# Fitting a minibinder to a helical face of a phosphotransfer protein

The site on this histidine-containing phosphotransfer protein from Kalanchoe fedtschenkoi poses a mixed chemical problem. Methionine, phenylalanine and other nonpolar side chains lie beside small polar residues, arginines and glutamates. A binder has to cover the greasy surface without crowding it or stranding charges away from water.

Target sequence: MAGIPQLQKQFLDYAASLFNEETLTEQFIRVHKLKPAHNPNFTTTMIAIFFEGSSKLINTMSELLDQPMVDFTAVYHTAQTLRGSSATVGAGKIKKICSHFRNFCDSCNTEMVKRVVRQLHYHNSLLKSKLDNFFMLENQIQNAGGVIPPLELERNGYGLENAGRM

Starting 66-residue minibinder: MKKRSKDEEKRVEFLNKLLQMAEETHSIEEFKEEVKKYELTEEMKKEAEEVLKVIEELQKERKKKQ

Modelled complex:
């Protein structure tokens, strides 16, 4: 049976890997700290709402690109909406991908826009899988009766290793 | 699944809108004015206050990079 310190280390090591890959930004740490009394699992709630919205937005982009005449303005604005929600929750990789639409939409480059949307589909699914694992590790600590350690980065730090050394 | 209550649907739509507002708002005042357009339960009010904290920090970072 893994002890609470071992579970906490496993959790922090996994979280650090997500920041080192730029999958998540420091903003996610701020979201993770949100604990309104009525919903102690608010982070999980926020992330579930994010993926429901992101999946709909990415599907909308795919549908727009399937039209006989592509409305690149609508594709661009849909991507900017997803960029906003990604910024809010700290989904750094998805946010970065959303920043690639402007040039291809401005040049009406349908094939390149389709490639960026395929990247969004892939990375949206990948992030969901990674955050499902993050919450599973968190639940293992809670089920053992442990306290979830804080996700903190020191100034000048790389990943959580510098913030989480105690 | 599938059978969300009408109240839960409103809550989900509201929170999704709050997440998306990072690109639409440039001040905390704009955020608060948008929130006023919704009929909020006490829980939704508390959730909006929490989301405001992270939007505020994000807007501070954006201004530093300009």
């Amino acid at each position: 049976m893994a002890g609470i310190p071992q579970l906490q280390k496993q959790f922090l090591d996994y979280a650090a890997s997500l920041f080192n890959e730029e999958t998540l930004t420091e903003q996610f740490i701020r979201v993770h700290k949100l604990k309104p009394a009525h919903n102690p699992n608010f982070t999980t709630t926020m992330i579930a709402i994010f993926f429901e919205g992101s999946s709909k937005l990415i599907n909308t982009m795919s549908e727009l690109l399937d039209q006989p005449m592509v409305d690149f303005t609508a594709v661009y604005h849909t991507a900017q909406t997803l960029r906003g929600s990604s910024a809010t929750v700290g989904a750094g990789k998805i946010k970065k991908i959303c920043s690639h639409f402007r040039n291809f939409c401005d040049s009406c480059n349908t094939e390149m826009v389709k490639r960026v949307v395929r990247q969004l589909h892939y990375h949206n699914s990948l992030l969901k899988s990674k955050l499902d694992n993050f919450f599973m590790l968190e639940n293992q600590i809670q089920n053992a009766g442990g306290v979830i350690p804080p996700l903190e980065l020191e100034r000048n730090g790389y990943g959580l290793e510098n913030a989480g050394r105690m | 699944m599938k059978k969300r209550s009408k109240d839960e649907e409103k809550r989900v739509e509201f929170l999704n809108k709050l997440l998306q507002m990072a690109e639409e708002t440039h001040s905390i005042e704009e955020f608060k004015e948008e929130v006023k357009k919704y009929e909020l339960t006490e829980e939704m009010k508390k959730e909006a206050e929490e989301v405001l904290k992270v939007i505020e920090e994000l807007q501070k970072e954006r201004k530093k990079k300009q």

All structures and binding effects described here were computed, and none was measured. Each variant was built on the best design so far, called the baseline, and compared with it. Swaps always refer to the binder, whose first and third helices made most of the contacts.

## Helix 3 and the loop after helix 1

The first variant was E47K/I55F, in helix 3: more precisely, E47->K/I55->F. E47 had hydrogen-bonded to target H38 and rested against H38 and F42, while I55 only grazed target Q27 and T88. Predicted affinity decreased sharply, and no reliable binding arrangement emerged. Either the charge reversal or the bulky ring could have been responsible.

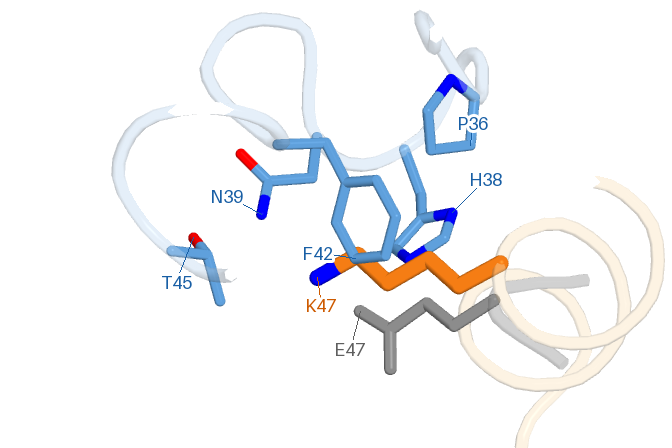
E47->K laid onto the earlier pose near target H38 and F42, with the old side chain gray, the new one orange and target residues blue. Throughout, dashed lines are the polar contacts of just the one model drawn; the description keeps to bonds found in a majority of the models.

E23->G removed a loop side chain that formed a salt bridge with target R83 and lay against G84. The swap was expected to hurt. Glycine barely reached G84, and the lost charge pair was the likely cost, although contacts along helix 3 also changed.

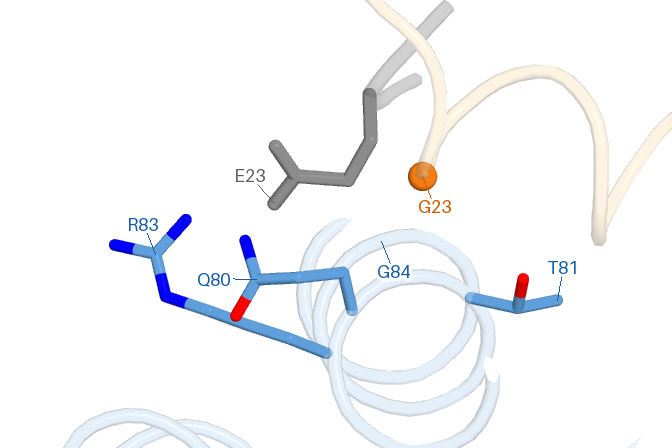
E23->G beside target Q80, R83 and G84.

L58->V shortened a helix 3 residue that packed against target Q27 and A87. Predicted affinity fell steeply, leaving the binder's placement uncertain. Valine has less reach than leucine and suits helices less well, and either could have mattered.

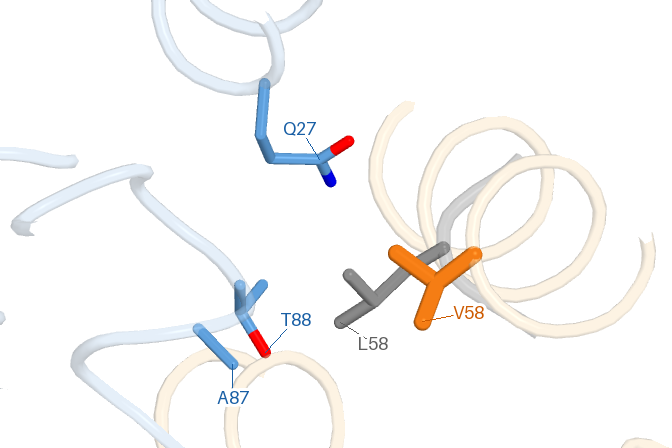
L58->V laid onto the earlier pose, with target Q27, A87 and T88.

## Contacts across both helices

R4->Y/V51->A changed a loop arginine paired with target E52 and a helix 3 valine touching target F42 and M46. The combination was expected to hurt badly and gave no trustworthy pose. It removed both a charge and some nonpolar bulk, so the costs could not be separated.

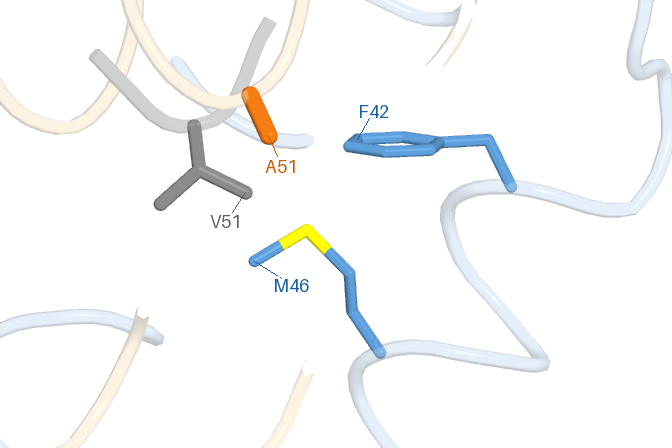
V51->A next to target F42 and M46.

In Q20->K/E50->L, the helix 1 glutamine had leaned on target T81, and the helix 3 glutamate on target L34, P36 and F42. Predicted affinity decreased greatly, with no dependable model of the complex. Leucine looked a natural match for those nonpolar neighbors, but any benefit could have been masked by the lysine.

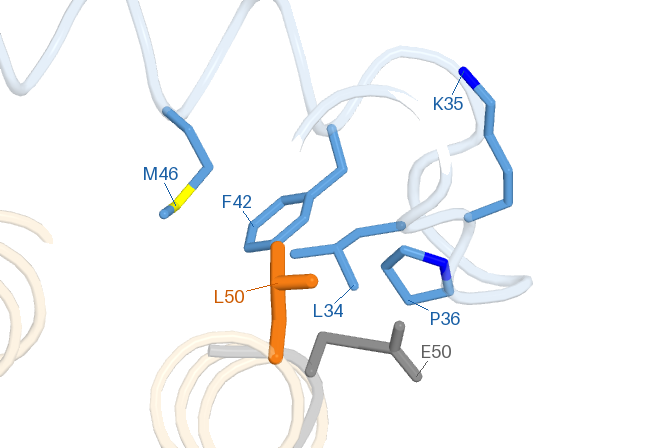
E50->L laid onto the earlier pose, among target L34, P36 and F42.

E47->Q/E61->D made two conservative changes in helix 3. E47 had contacted target H38 and F42, and E61 bridged to target R30 while sitting near the like-charged E26. A large loss of affinity was predicted, and the pose was again unresolved. Neutralizing one acid or shortening the other may have disturbed a polar pairing.

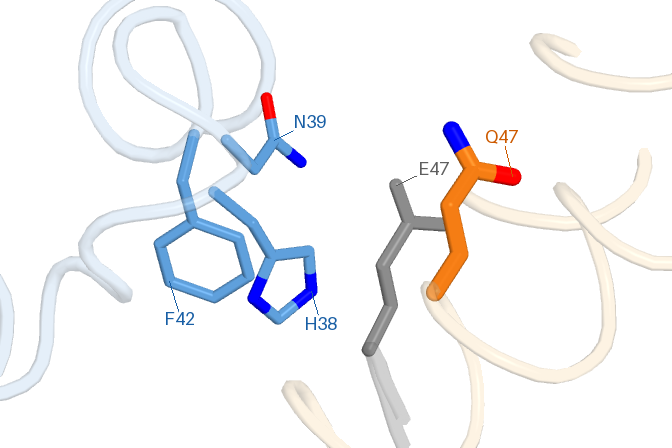
E47->Q near target H38, N39 and F42.

Q20->L, on its own, replaced the glutamine resting on target T81. This was expected to hurt severely, and the binder could not be placed with confidence. The area around target T81 and S85 may prefer a neutral polar partner, which would also fit the earlier lysine variant.

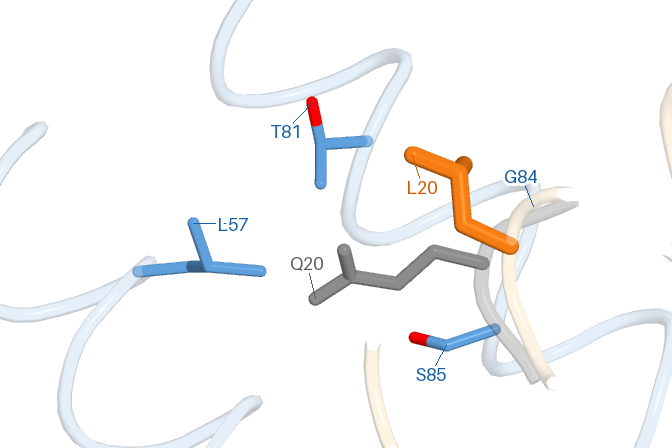
Q20->L with target L57, T81, G84 and S85.

## Helix 1 and the surface around target T88

A22->G/E24->M altered the end of helix 1 and the following loop. A22 had packed against target T88, whereas E24 had no lasting contact with the target. Predicted affinity increased, and both swaps entered the baseline. G22 made a backbone hydrogen bond to T88, M24 brushed target R83, and binder R62 came close to that same positive charge. Losing the methyl group may have let the backbone approach T88, but neither swap was tested alone.

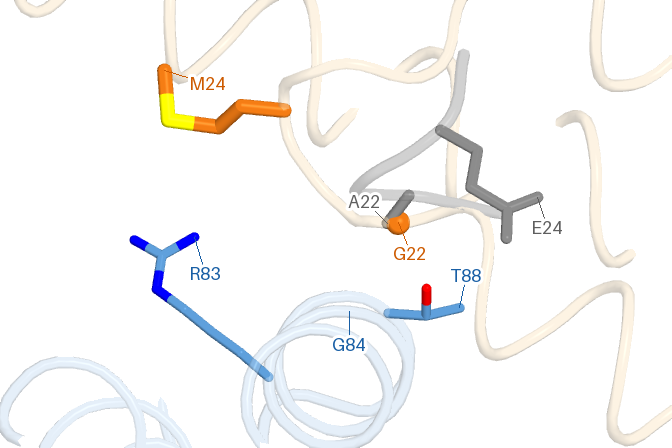
A22->G/E24->M beside target R83, G84 and T88.

Next came L19->F/E43->D. L19 sat in helix 1 among target M46, F50, S85, T88 and V89, with its backbone hydrogen-bonded to T88, and E43 in helix 3 touched target H38. Predicted affinity decreased. F19 kept most of those contacts but traded F50 for I49, while D43 still met H38. The ring may have fitted less well than leucine, though the shorter acid could also have contributed.

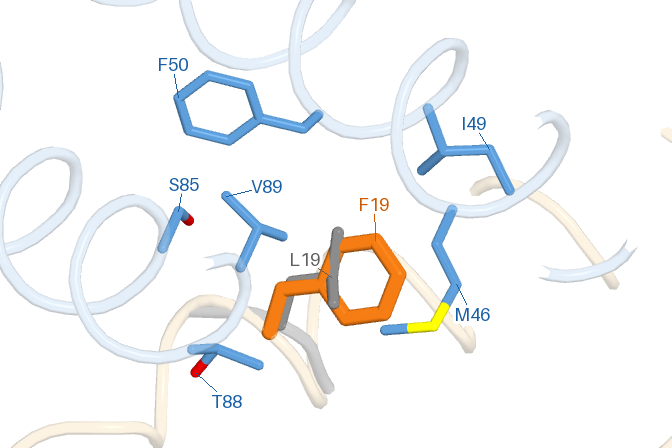
L19->F among target M46, I49, F50, S85, T88 and V89.

L19->Q/V54->T made two nonpolar contacts polar. L19 occupied the pocket just described, and V54 in helix 3 packed against target R30, V31 and L34, with a backbone hydrogen bond to Q27. The pair was expected to hurt greatly, and no convincing pose remained. Burying an amide or a hydroxyl without a partner is costly, which offered a plausible explanation at either position.

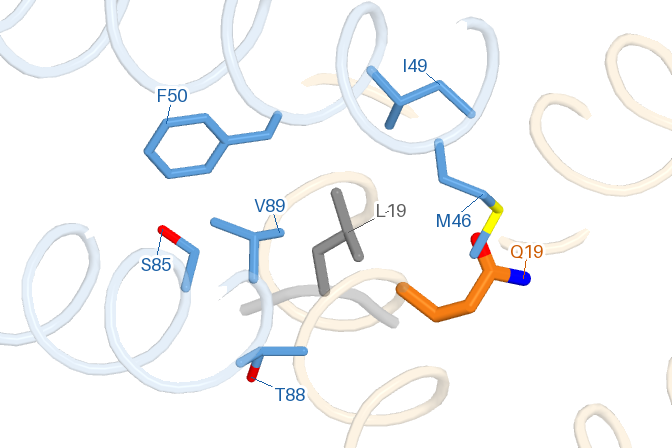
L19->Q with target M46, F50, T88 and V89.

## The target F42 patch and the interface rim

E47->Y replaced a glutamate that, in this baseline, touched only target F42. Predicted affinity dropped sharply. Tyrosine reached target V31, L34, F42, M46 and T88, but the binder shifted, separating its R4 from target E52 and its L19 from target M46. The ring apparently gained its contacts at the expense of the wider fit.

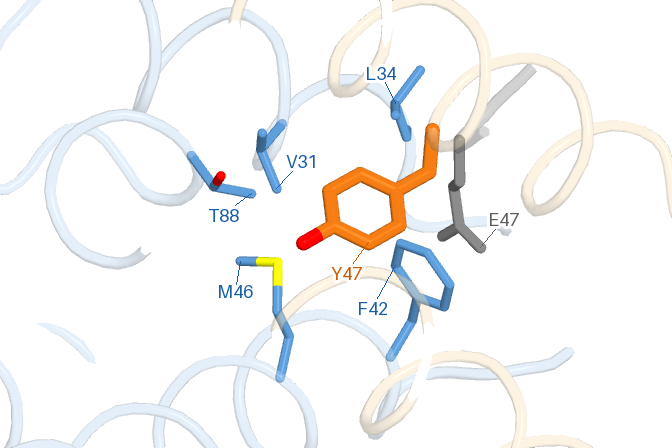
E47->Y with target V31, L34, F42, M46 and T88, the old binder laid onto the new pose.

E23->Y/V51->I enlarged two residues. E23 had hydrogen-bonded to target Q80 and paired with R83, while V51 touched target M46. A large decrease in predicted affinity followed. Y23 lay against target A87 and T88, and I51 reached F42 as well as M46. As with glycine at position 23, the salt bridge vanished, a likely cost that could not be separated from the effect of isoleucine.

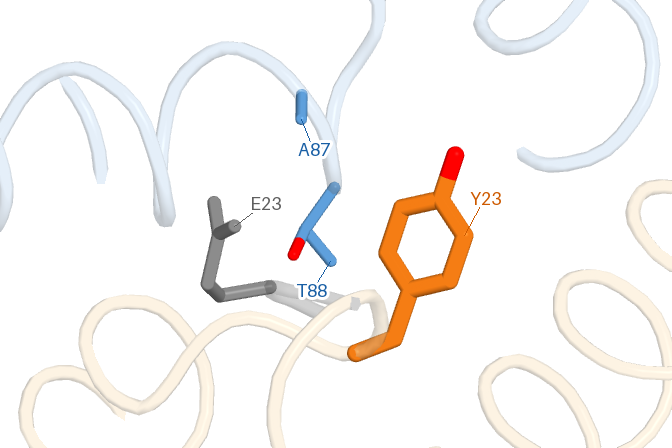
E23->Y near target A87 and T88, the old binder laid onto the new pose.

E47->S put a small polar residue in place of the glutamate against target F42. It was expected to hurt substantially. Serine still touched F42, but binder N16, E50 and V54 lost contacts with target I49, P36 and V31, respectively, while others formed. Every variant replacing E47 had fared poorly, suggesting that its length and charge both suited the position, though the local contacts did not explain why.

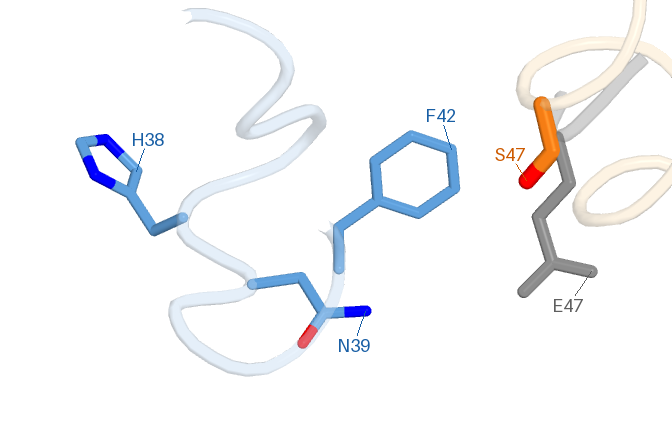
E47->S near target H38, N39 and F42.

E43->S shortened and neutralized the residue lying against target H38. Predicted affinity decreased. Serine formed a hydrogen bond to H38, while binder E50 lost touch with target P36. An exposed hydrogen bond competes with water, so the new one may have offered little in return.

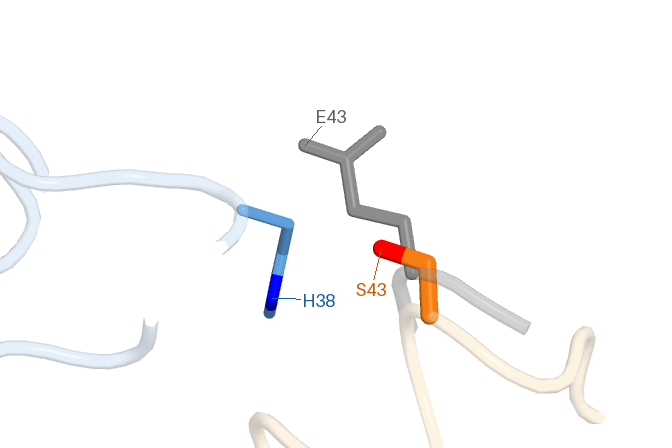
E43->S beside target H38.

## Packing near target I49 and V31

L15->A trimmed a helix 1 residue resting on target I49. The predicted loss of affinity was large. Alanine still touched I49, but binder V12, E43 and E50 lost their contacts with target I49, H38 and L34, respectively. Leucine's bulk probably helped seat the whole binder.

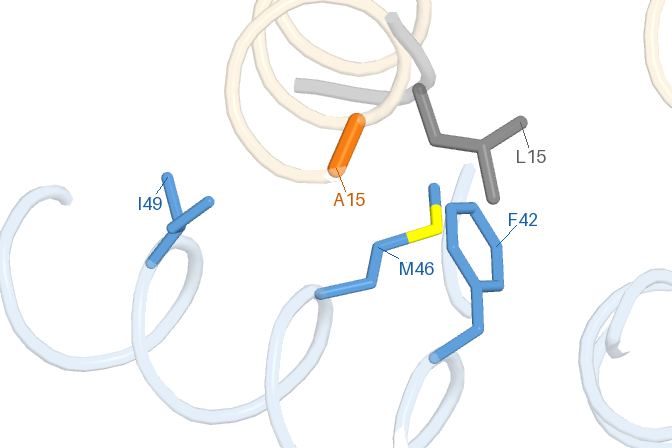
L15->A with target F42, M46 and I49, the old binder laid onto the new pose.

V54->E/E57->K changed the charges along helix 3. V54 had packed against target R30, V31 and L34, and E57 against R30. Together the swaps were expected to hurt considerably. E54 kept R30 and L34 but lost V31 and the backbone bond to Q27, and K57 made no stable contact. An acid in a partly nonpolar hollow and a lysine near an arginine were both plausible liabilities.

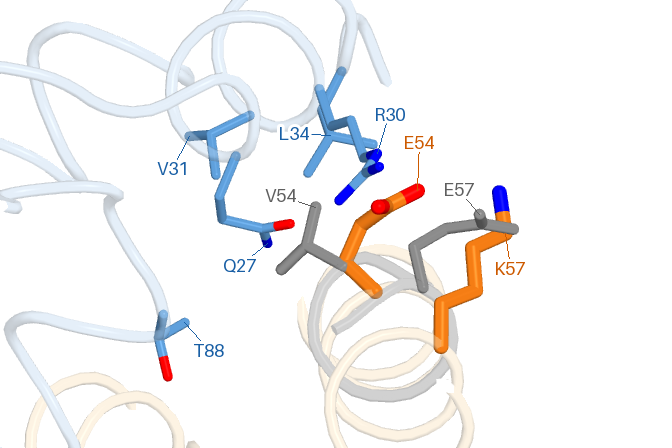
V54->E/E57->K with target Q27, R30, V31 and L34.

V54->L lengthened the same valine between target R30, V31 and L34. Predicted affinity increased, and the swap was kept. Leucine preserved those contacts and the backbone bond to Q27 while also reaching target T88. Binder E57 gained a salt bridge with target R30, although E43 left H38. The longer nonpolar side chain probably filled the hollow better, consistent with the poor results of the variants carrying threonine or glutamate there.

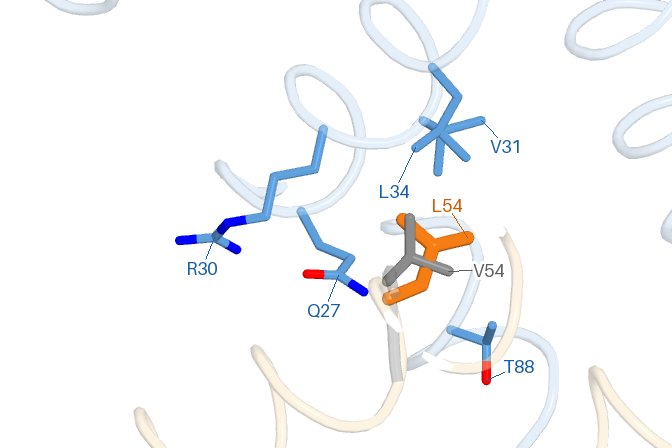
V54->L among target Q27, R30, V31, L34 and T88.

## What this target wants from a binder

The best design carried A22->G/E24->M/V54->L. It had a confidently modelled interface and higher predicted affinity than the starting binder.

Final sequence: MKKRSKDEEKRVEFLNKLLQMGEMTHSIEEFKEEVKKYELTEEMKKEAEEVLKLIEELQKERKKKQ

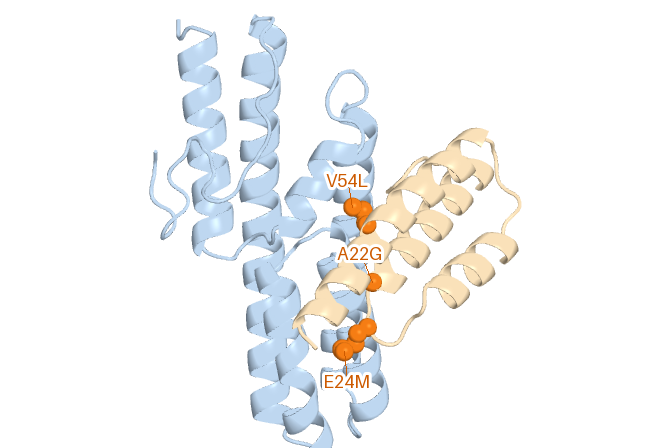
The final complex, with the target pale blue, the binder pale orange and the side chains that differ from the start as orange spheres.

The predictions favored leucines at the heart of the interface: binder L15 against target M46 and I49, L19 in the pocket around F50, T88 and V89, L54 by V31 and L34, and L58 on Q27 and A87. Single swaps supported positions 15, 54 and 58, while the evidence for 19 came only from paired swaps. Glycine at 22, close to target T88, was favored together with methionine at 24.

Around that core, the predictions favored keeping binder E23 opposite target R83, Q20 against T81, E47 by F42 and E43 at the rim. The final model also paired binder R4 with target E52, and binder E57 and E61 with target R30, though these positions were never changed alone. Designs fared worse when they shrank the leucines, put polar groups in the core, gave up salt bridges or introduced aromatic rings. An added contact was no guarantee of higher predicted affinity, especially when it disturbed the rest of the fit.